Substitutions in a helical minibinder against octanoyltransferase

The starting design is an 85-residue minibinder that lays its first helix across octanoyltransferase from Enterobacteriaceae, with support from its second helix. All structures and outcomes here come from computational prediction, and none was measured in a laboratory.

Target sequence: MLNNIGLVIRQLDLQPYERVALAMHSFTDKRHAASDDEIWLVQHPQVFTNGQAGNNAPALQTSSIPMIKTDRGGKLTFHGPGQQIIYILLDLRRRRLGVRDLVTLLESMIIATLANFSISAHARANAPGVYVGADKICSIGLRIYKGCSLHGLALNVAMDLSPFLLISPCGYAGLRMTQVKDLSPGTGIDDVIPVLLAKCRQQLETTASEIQDWDPLQYGV

Starting binder sequence: NDDEEDEEKIIDLKIELDTMIYDINLKIFDIGETIAALAKASGELAKALIKEIEELVEQLEKQIEDFEEFLEDMVKELKKIAKRR

This is the structural model for those sequences.
């Protein structure tokens, strides 16, 4: 099947959260009908991000990890090294995709990626994200702006999970986090990225493209 | 041409419809999680969670009002398109 929609894949490596958030908005404001879609592979230094739903987390008062308010869907979450983030910057009109179809596509992509490492994962109808048993292994949070998606997913690979405990209300462990390393010992981000990218290309029906560098000056950041 | 403009409008309407449903479902999920947290809370935490639930419900009510208005406008637009066909 031929696919006329271009997709650019960029490796951002480790970048400050706010820089990338501003860059996503700059990209989305400047893109037009002929612009390629993009996905950005990124990790962030430790940061709490509070989405549009927002929630209180009094335990954060005892932490030196910064908290940043963001326009992503959902509540407070955590990012840090060893969490592979993919920002999904698609023109949904051109792809004829609804945001719910995009969430399903992203969940399927992650489930297929995890299966390659013998991790049996699933989605939940009313809880965006990917789960192994009762534990969340991938968070999904999107925003749709001018018919284009922003933000994306965060796959826990080989990170410090303990900061997630600081954002659990009343300290209850109703939603536990897990990661690839805990379920497939010896597996790190470098093992996961090639499989994940192969699934991204397959699901977005694009031809193979070289991973490109990311230049913050293109976005004024 | 008018046929291409109508198709683009229909696509825009479908995307907006799906986005509003997605945002409403996220709000409902957040309310549900906050209620679950309240069931295990007491004292000042319980008071804070009740206040959060009240805010989330107000936001949901506004989203539903916007959704109803969108549905009315969408039907009007689709009727215009149908008359041109």
């Amino acid at each position: 099947m031929l696919n006329n929609i271009g997709l650019v894949i960029r490796q951002l490596d480790l970048q400050p959260y706010e820089r990338v958030a501003l860059a996503m908005h700059s990209f989305t404001d400047k893109r037009h009908a002929a612009s390629d879609d993009e996905i950005w592979l990124v990790q962030h230094p430790q940061v709490f991000t509070n989405g549009q739903a927002g929630n209180n987390a009094p335990a954060l008062q005892t932490s030196s990890i910064p908290m940043i308010k963001t326009d992503r869907g959902g509540k407070l979450t955590f990012h840090g090294p060893g969490q592979q983030i993919i920002y999904i910057l698609l023109d949904l009109r051109r792809r004829r995709l609804g945001v719910r179809d995009l969430v399903t596509l992203l969940e399927s992509m992650i489930i297929a990626t995890l299966a390659n490492f013998s991790i049996s994962a699933h989605a939940r109808a009313n809880a965006p994200g990917v789960y192994v048993g009762a534990d969340k292994i991938c968070s999904i949070g999107l925003r749709i702006y001018k018919g284009c998606s922003l933000h994306g997913l965060a796959l826990n690979v080989a990170m410090d999970l303990s900061p997630f405990l600081l954002i659990s209300p009343c300290g209850y462990a109703g939603l536990r986090m897990t990661q690839v390393k805990d379920l497939s010992p010896g597996t790190g981000i470098d093992d996961v990225i090639p499989v994940l990218l192969a699934k991204c290309r397959q699901q977005l029906e694009t031809t193979a493209s070289e991973i490109q560098d990311w230049d913050p000056l293109q976005y004024g950041v | 041409n008018d046929d291409e403009e109508d198709e683009e409008k229909i696509i825009d309407l479908k995307i907006e419809l799906d986005t509003m449903i997605y945002d409403i479902n996220l709000k409902i999920f957040d309310i549900g999680e906050t209620i679950a947290a309240l069931a295990k809370a007491s004292g000042e935490l319980a008071k804070a969670l009740i206040k959060e639930i009240e805010e989330l419900v107000e936001q949901l009510e506004k989203q539903i009002e916007d959704f109803e208005e969108f549905l009315e406008d969408m039907v009007k637009e689709l009727k215009k398109i149908a008359k041109r066909r």

Along the binder's first helix, I11, D12 and I15 rest against target R93, and I15 also meets target L92. Binder D18 sits at the start of a target helix, beside R100, which binder I21 and Y22 also touch. Farther along, binder L26, F29, D30 and A37 meet target loops at P128, A127, K75 and Y172, respectively. From the second helix, L45 touches target C170 and E52 pairs with target K75. Each variant alters the incumbent, the best binder so far, and its substitutions are carried forward only if it takes that place.

D18->Q is computed to be unfavorable. The aspartate forms a salt bridge with target R100 and hydrogen bonds to the backbone of V99 and R100, whereas the variant cannot be placed reliably. A carboxylate suits both an arginine and the exposed amides at the start of a helix, so losing the charge is a plausible cause.

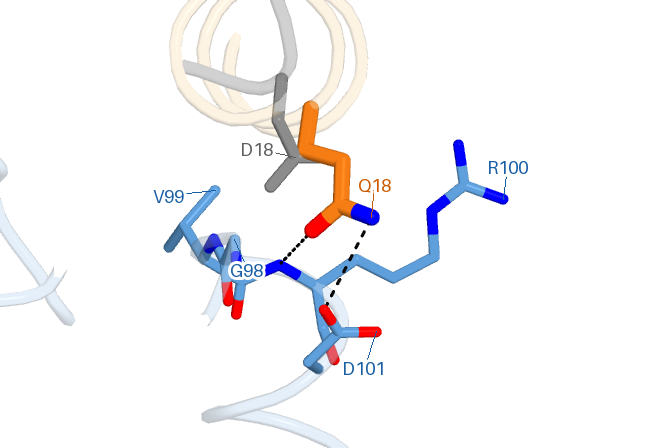
Binder D18->Q beside target G98, V99, R100 and D101, with the old side chain in gray, the new one in orange and target residues in blue. These views use one predicted model apiece and draw its polar contacts as dashes; some don't hold up in repeat predictions, and the text doesn't count them.

I15->T + L26->A underperforms in silico by a wide margin. In the incumbent, I15 leans on target L92 and R93, and L26 on target P128. The variant has no dependable docked arrangement. Shrinking two hydrophobic side chains probably removes useful packing, though their effects cannot be separated.

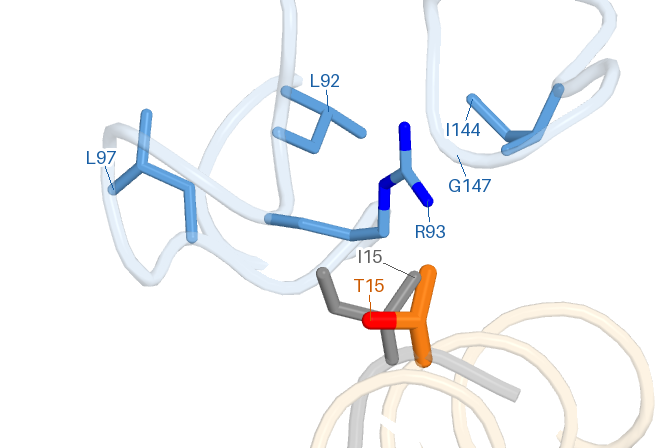
Binder I15->T with target L92, R93, L97, I144 and G147.

I15->T + I21->H also underperforms in silico. The two isoleucines contact target L92 and R93, and target R100, respectively, and without them the binder's placement is uncertain. The recurrence of threonine suggests that position 15 prefers a nonpolar side chain, but that substitution is not tested alone.

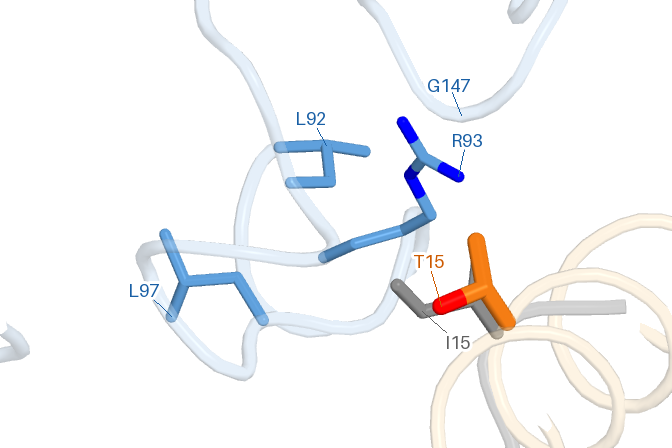
Binder I15->T near target L92, R93, L97 and G147.

I11->L + K40->E is computed to be neutral. Leucine keeps the isoleucine's contact with target R93, as might be expected of a conservative exchange. Binder E40 reaches target Y172, where lysine had no persistent partner, and binder L26 picks up target G73, without net benefit.

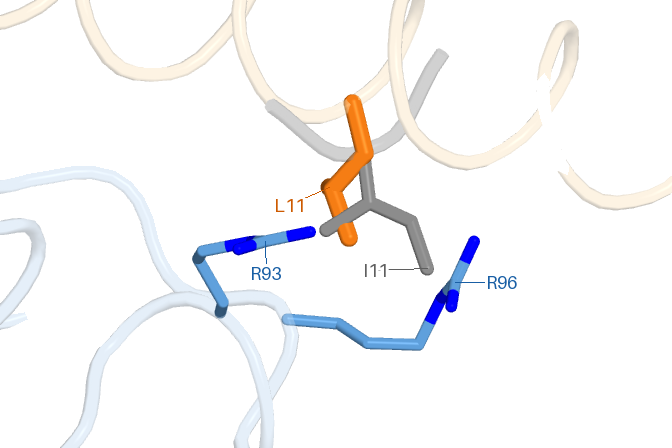
Binder I11->L next to target R93 and R96.

For I15->R + A37->V, the computed effect is strongly unfavorable. Binder I15 originally touches target L92 and R93, and A37 touches target Y172, but the variant yields no trustworthy pose. Arginine may be repelled by target R93, or valine may crowd the tyrosine, or both.

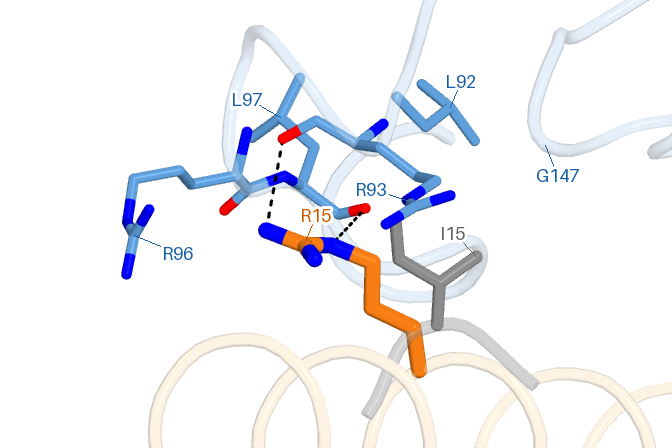
Binder I15->R among target L92, R93, R96, L97 and G147.

I21->D + L45->F performs on a par with the incumbent in silico. Position 21 trades packing against target R100 for a salt bridge, while position 45 moves from target C170 to P169 and Y172. Binder D18 loses touch with target G98. These gains and losses may cancel.

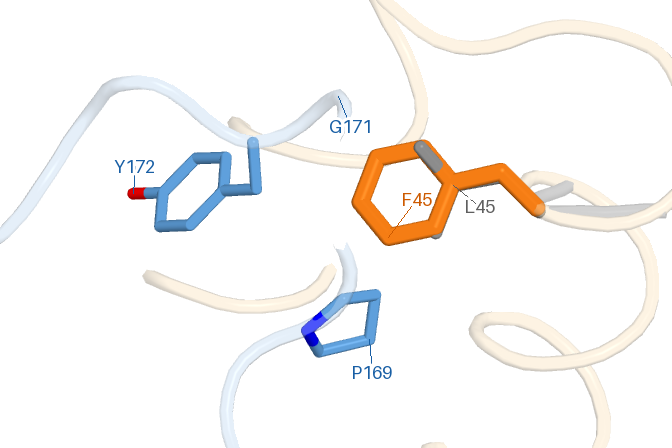
Binder L45->F with target P169, G171 and Y172, the old binder superimposed on the new pose.

K51->E makes no appreciable computed difference. Neither side chain stays in contact with the target, which probably explains why the charge reversal is tolerated on the second helix.

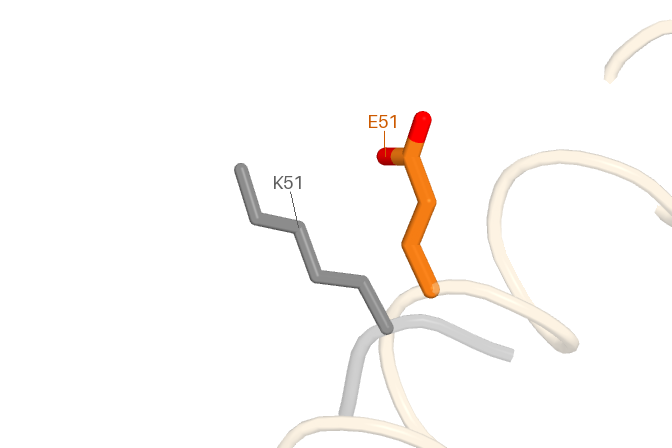
Binder K51->E, with no target residue near enough to draw.

D30->Y outperforms the starting design in silico and becomes the incumbent. Aspartate touches only target K75, whereas tyrosine also covers A53 and G74. These small loop residues plausibly leave room for a flat ring to lie close to the backbone. Elsewhere, binder L45 gains contact with target Y172.

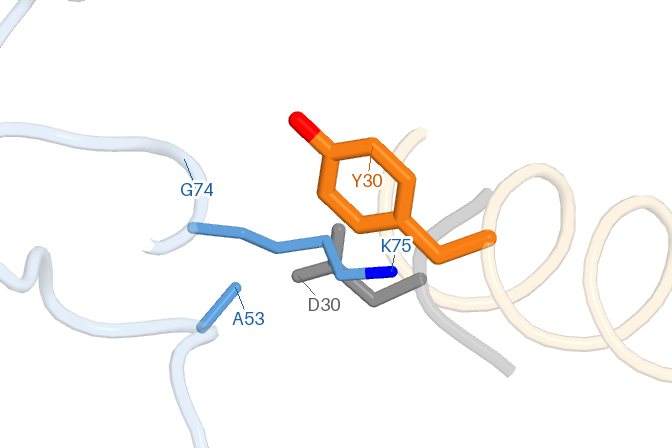
Binder D30->Y beside target A53, G74 and K75.

Q59->V, made on the Y30 background, is computed to be unfavorable. From the second helix, glutamine hydrogen bonds to the backbone of target G54. Valine, shorter and nonpolar, makes no lasting contact in its place.

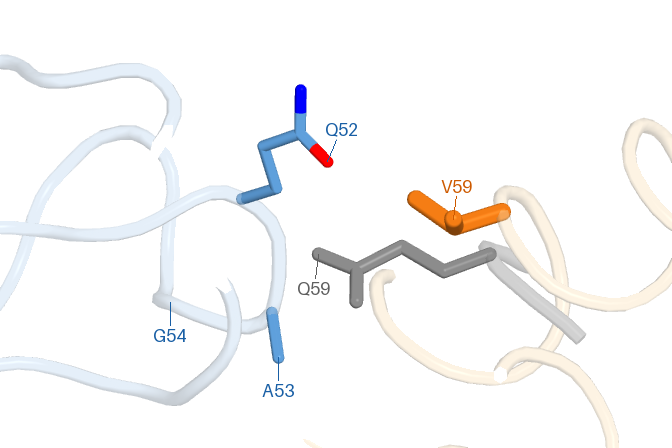
Binder Q59->V with target Q52, A53 and G54.

Q59->E + A82->L underperforms the incumbent in silico. The hydrogen bond to target G54 disappears, and glutamate only grazes target N55. Position 82 has no steady partner before or after, making the glutamate the likelier cause.

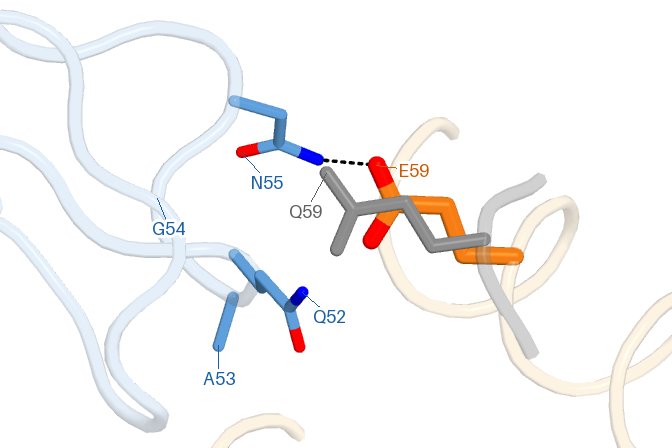
Binder Q59->E near target Q52, A53, G54 and N55.

With E8->I + Q59->M, the computed outcome is essentially unchanged. Methionine also gives up the bond to target G54, but it settles against target A53, as does binder K27. This packing may compensate for the loss. Position 8 remains outside the interface.

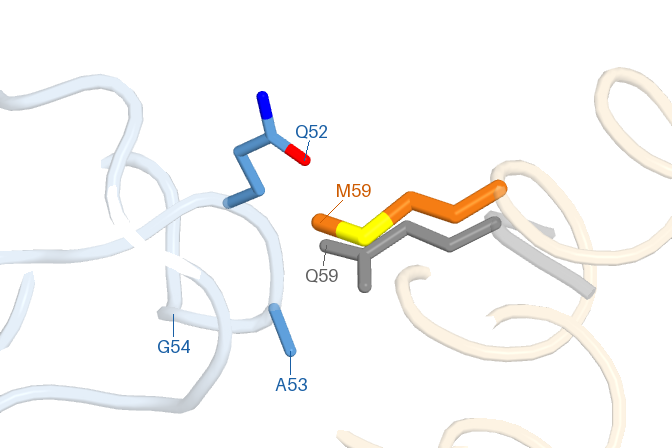
Binder Q59->M alongside target Q52, A53 and G54.

Y30->W is computed to be unfavorable. Tryptophan keeps contact with target K75 but loses A53 and G74, suggesting that its larger ring system does not fit where tyrosine does.

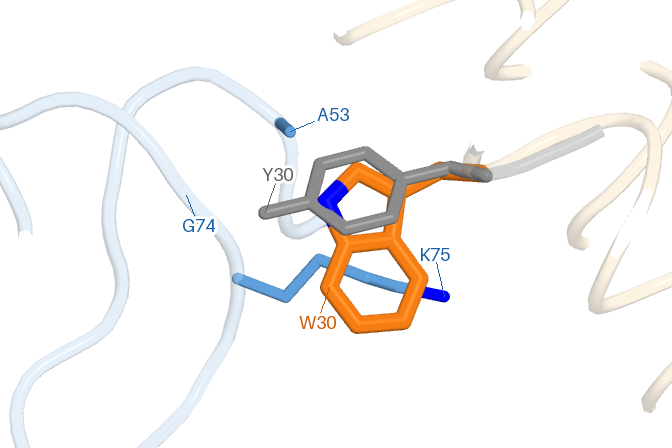
Binder Y30->W with target A53, G74 and K75.

Y30->H likewise underperforms in silico. Histidine retains target A53 and K75 and adds a backbone hydrogen bond with K75, to which binder T34 now also bonds. However, the contact with target G74 is lost, as is that between binder L45 and target Y172. Of the four residues tried here, only tyrosine reaches G74, so fit appears to matter more than extra hydrogen bonds.

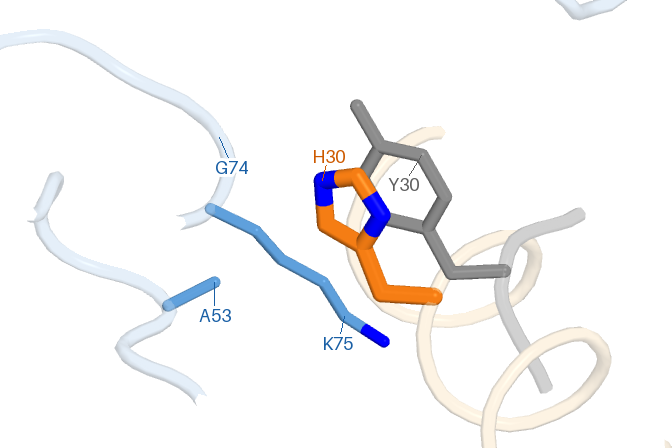
Binder Y30->H next to target A53, G74 and K75.

Q59->E on its own is computed to be unfavorable. Glutamate loses the bond to target G54 and merely brushes Q52. New hydrogen bonds from binder T34 to target K75 and from binder E55 to target N55 do not make up the difference. Taken with valine and methionine, this suggests that the loop prefers a long, uncharged partner at position 59.

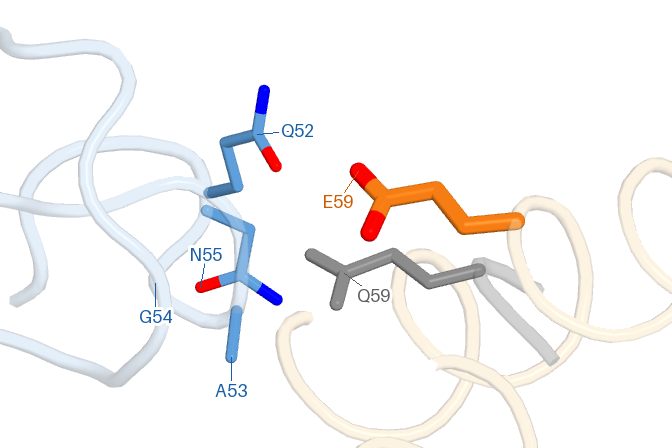
Binder Q59->E beside target Q52, A53, G54 and N55.

F29->Y + E55->H outperforms the incumbent in silico, and both substitutions are kept. Position 29 touches target N126 and A127 with either ring. At position 55, histidine preserves contact with target N55, adds G54, and exchanges a hydrogen bond to the N56 backbone for bonds to the A53 and G54 backbone. Binder E52 now bonds to target N55, and binder Q59 to the backbone of target Q52. The contacts point toward histidine, whose ring can both donate and accept hydrogen bonds, but no variant isolates it.

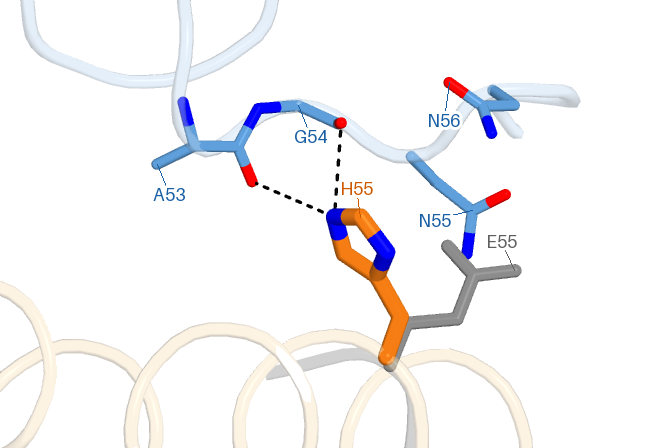
Binder E55->H with target A53, G54, N55 and N56.

N25->D + E58->K is computed to be favorable, and the pair is carried forward. Asparagine has no persistent partner, whereas aspartate forms a salt bridge with target R100. Binder D18 also picks up contact with target G98. The new charge pair is a plausible explanation, although K58, which like E58 stays clear of the target, could contribute indirectly.

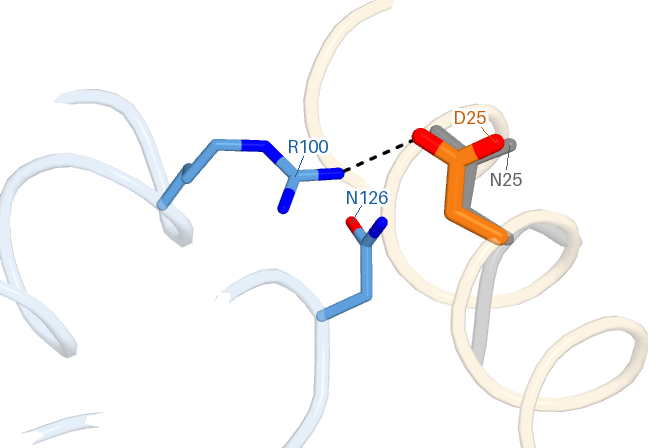
Binder N25->D near target R100 and N126.

This last variant is the best overall and far outperforms the starting design in silico. It carries N25->D + F29->Y + D30->Y + E55->H + E58->K, and its interface is predicted with confidence.

Final binder sequence: NDDEEDEEKIIDLKIELDTMIYDIDLKIYYIGETIAALAKASGELAKALIKEIEHLVKQLEKQIEDFEEFLEDMVKELKKIAKRR

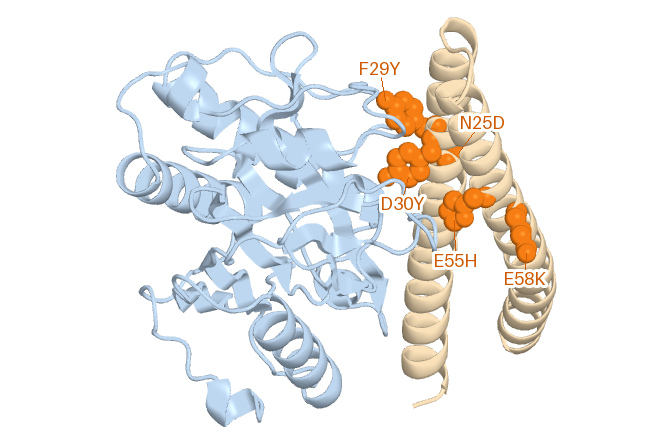
The whole final complex, with the target in pale blue, the binder in pale orange and side chains that differ from the start as orange spheres.

The predictions favor a first helix with a nonpolar face: I11 and I15 against the target's L92 and R93 patch, Y22 against target V99, R100, V103 and P128, and L26 against target P128. They favor aspartates at binder positions 18 and 25, near target R100, although in the final model D25 holds the salt bridge and D18 retains only its contact with G98. Farther along, position 29 offers a ring to target N126 and A127, and position 30 prefers tyrosine over target A53, G74 and K75. On the second helix, E52 pairs with target K75, while H55 and Q59 hydrogen bond to the target backbone from Q52 to G54.

The predictions disfavor glutamine at binder position 18, tryptophan or histidine at 30, and valine or glutamate at 59. On evidence from paired substitutions only, they also advise against a polar or positively charged residue at 15 and suggest caution about shortening L26 or enlarging A37.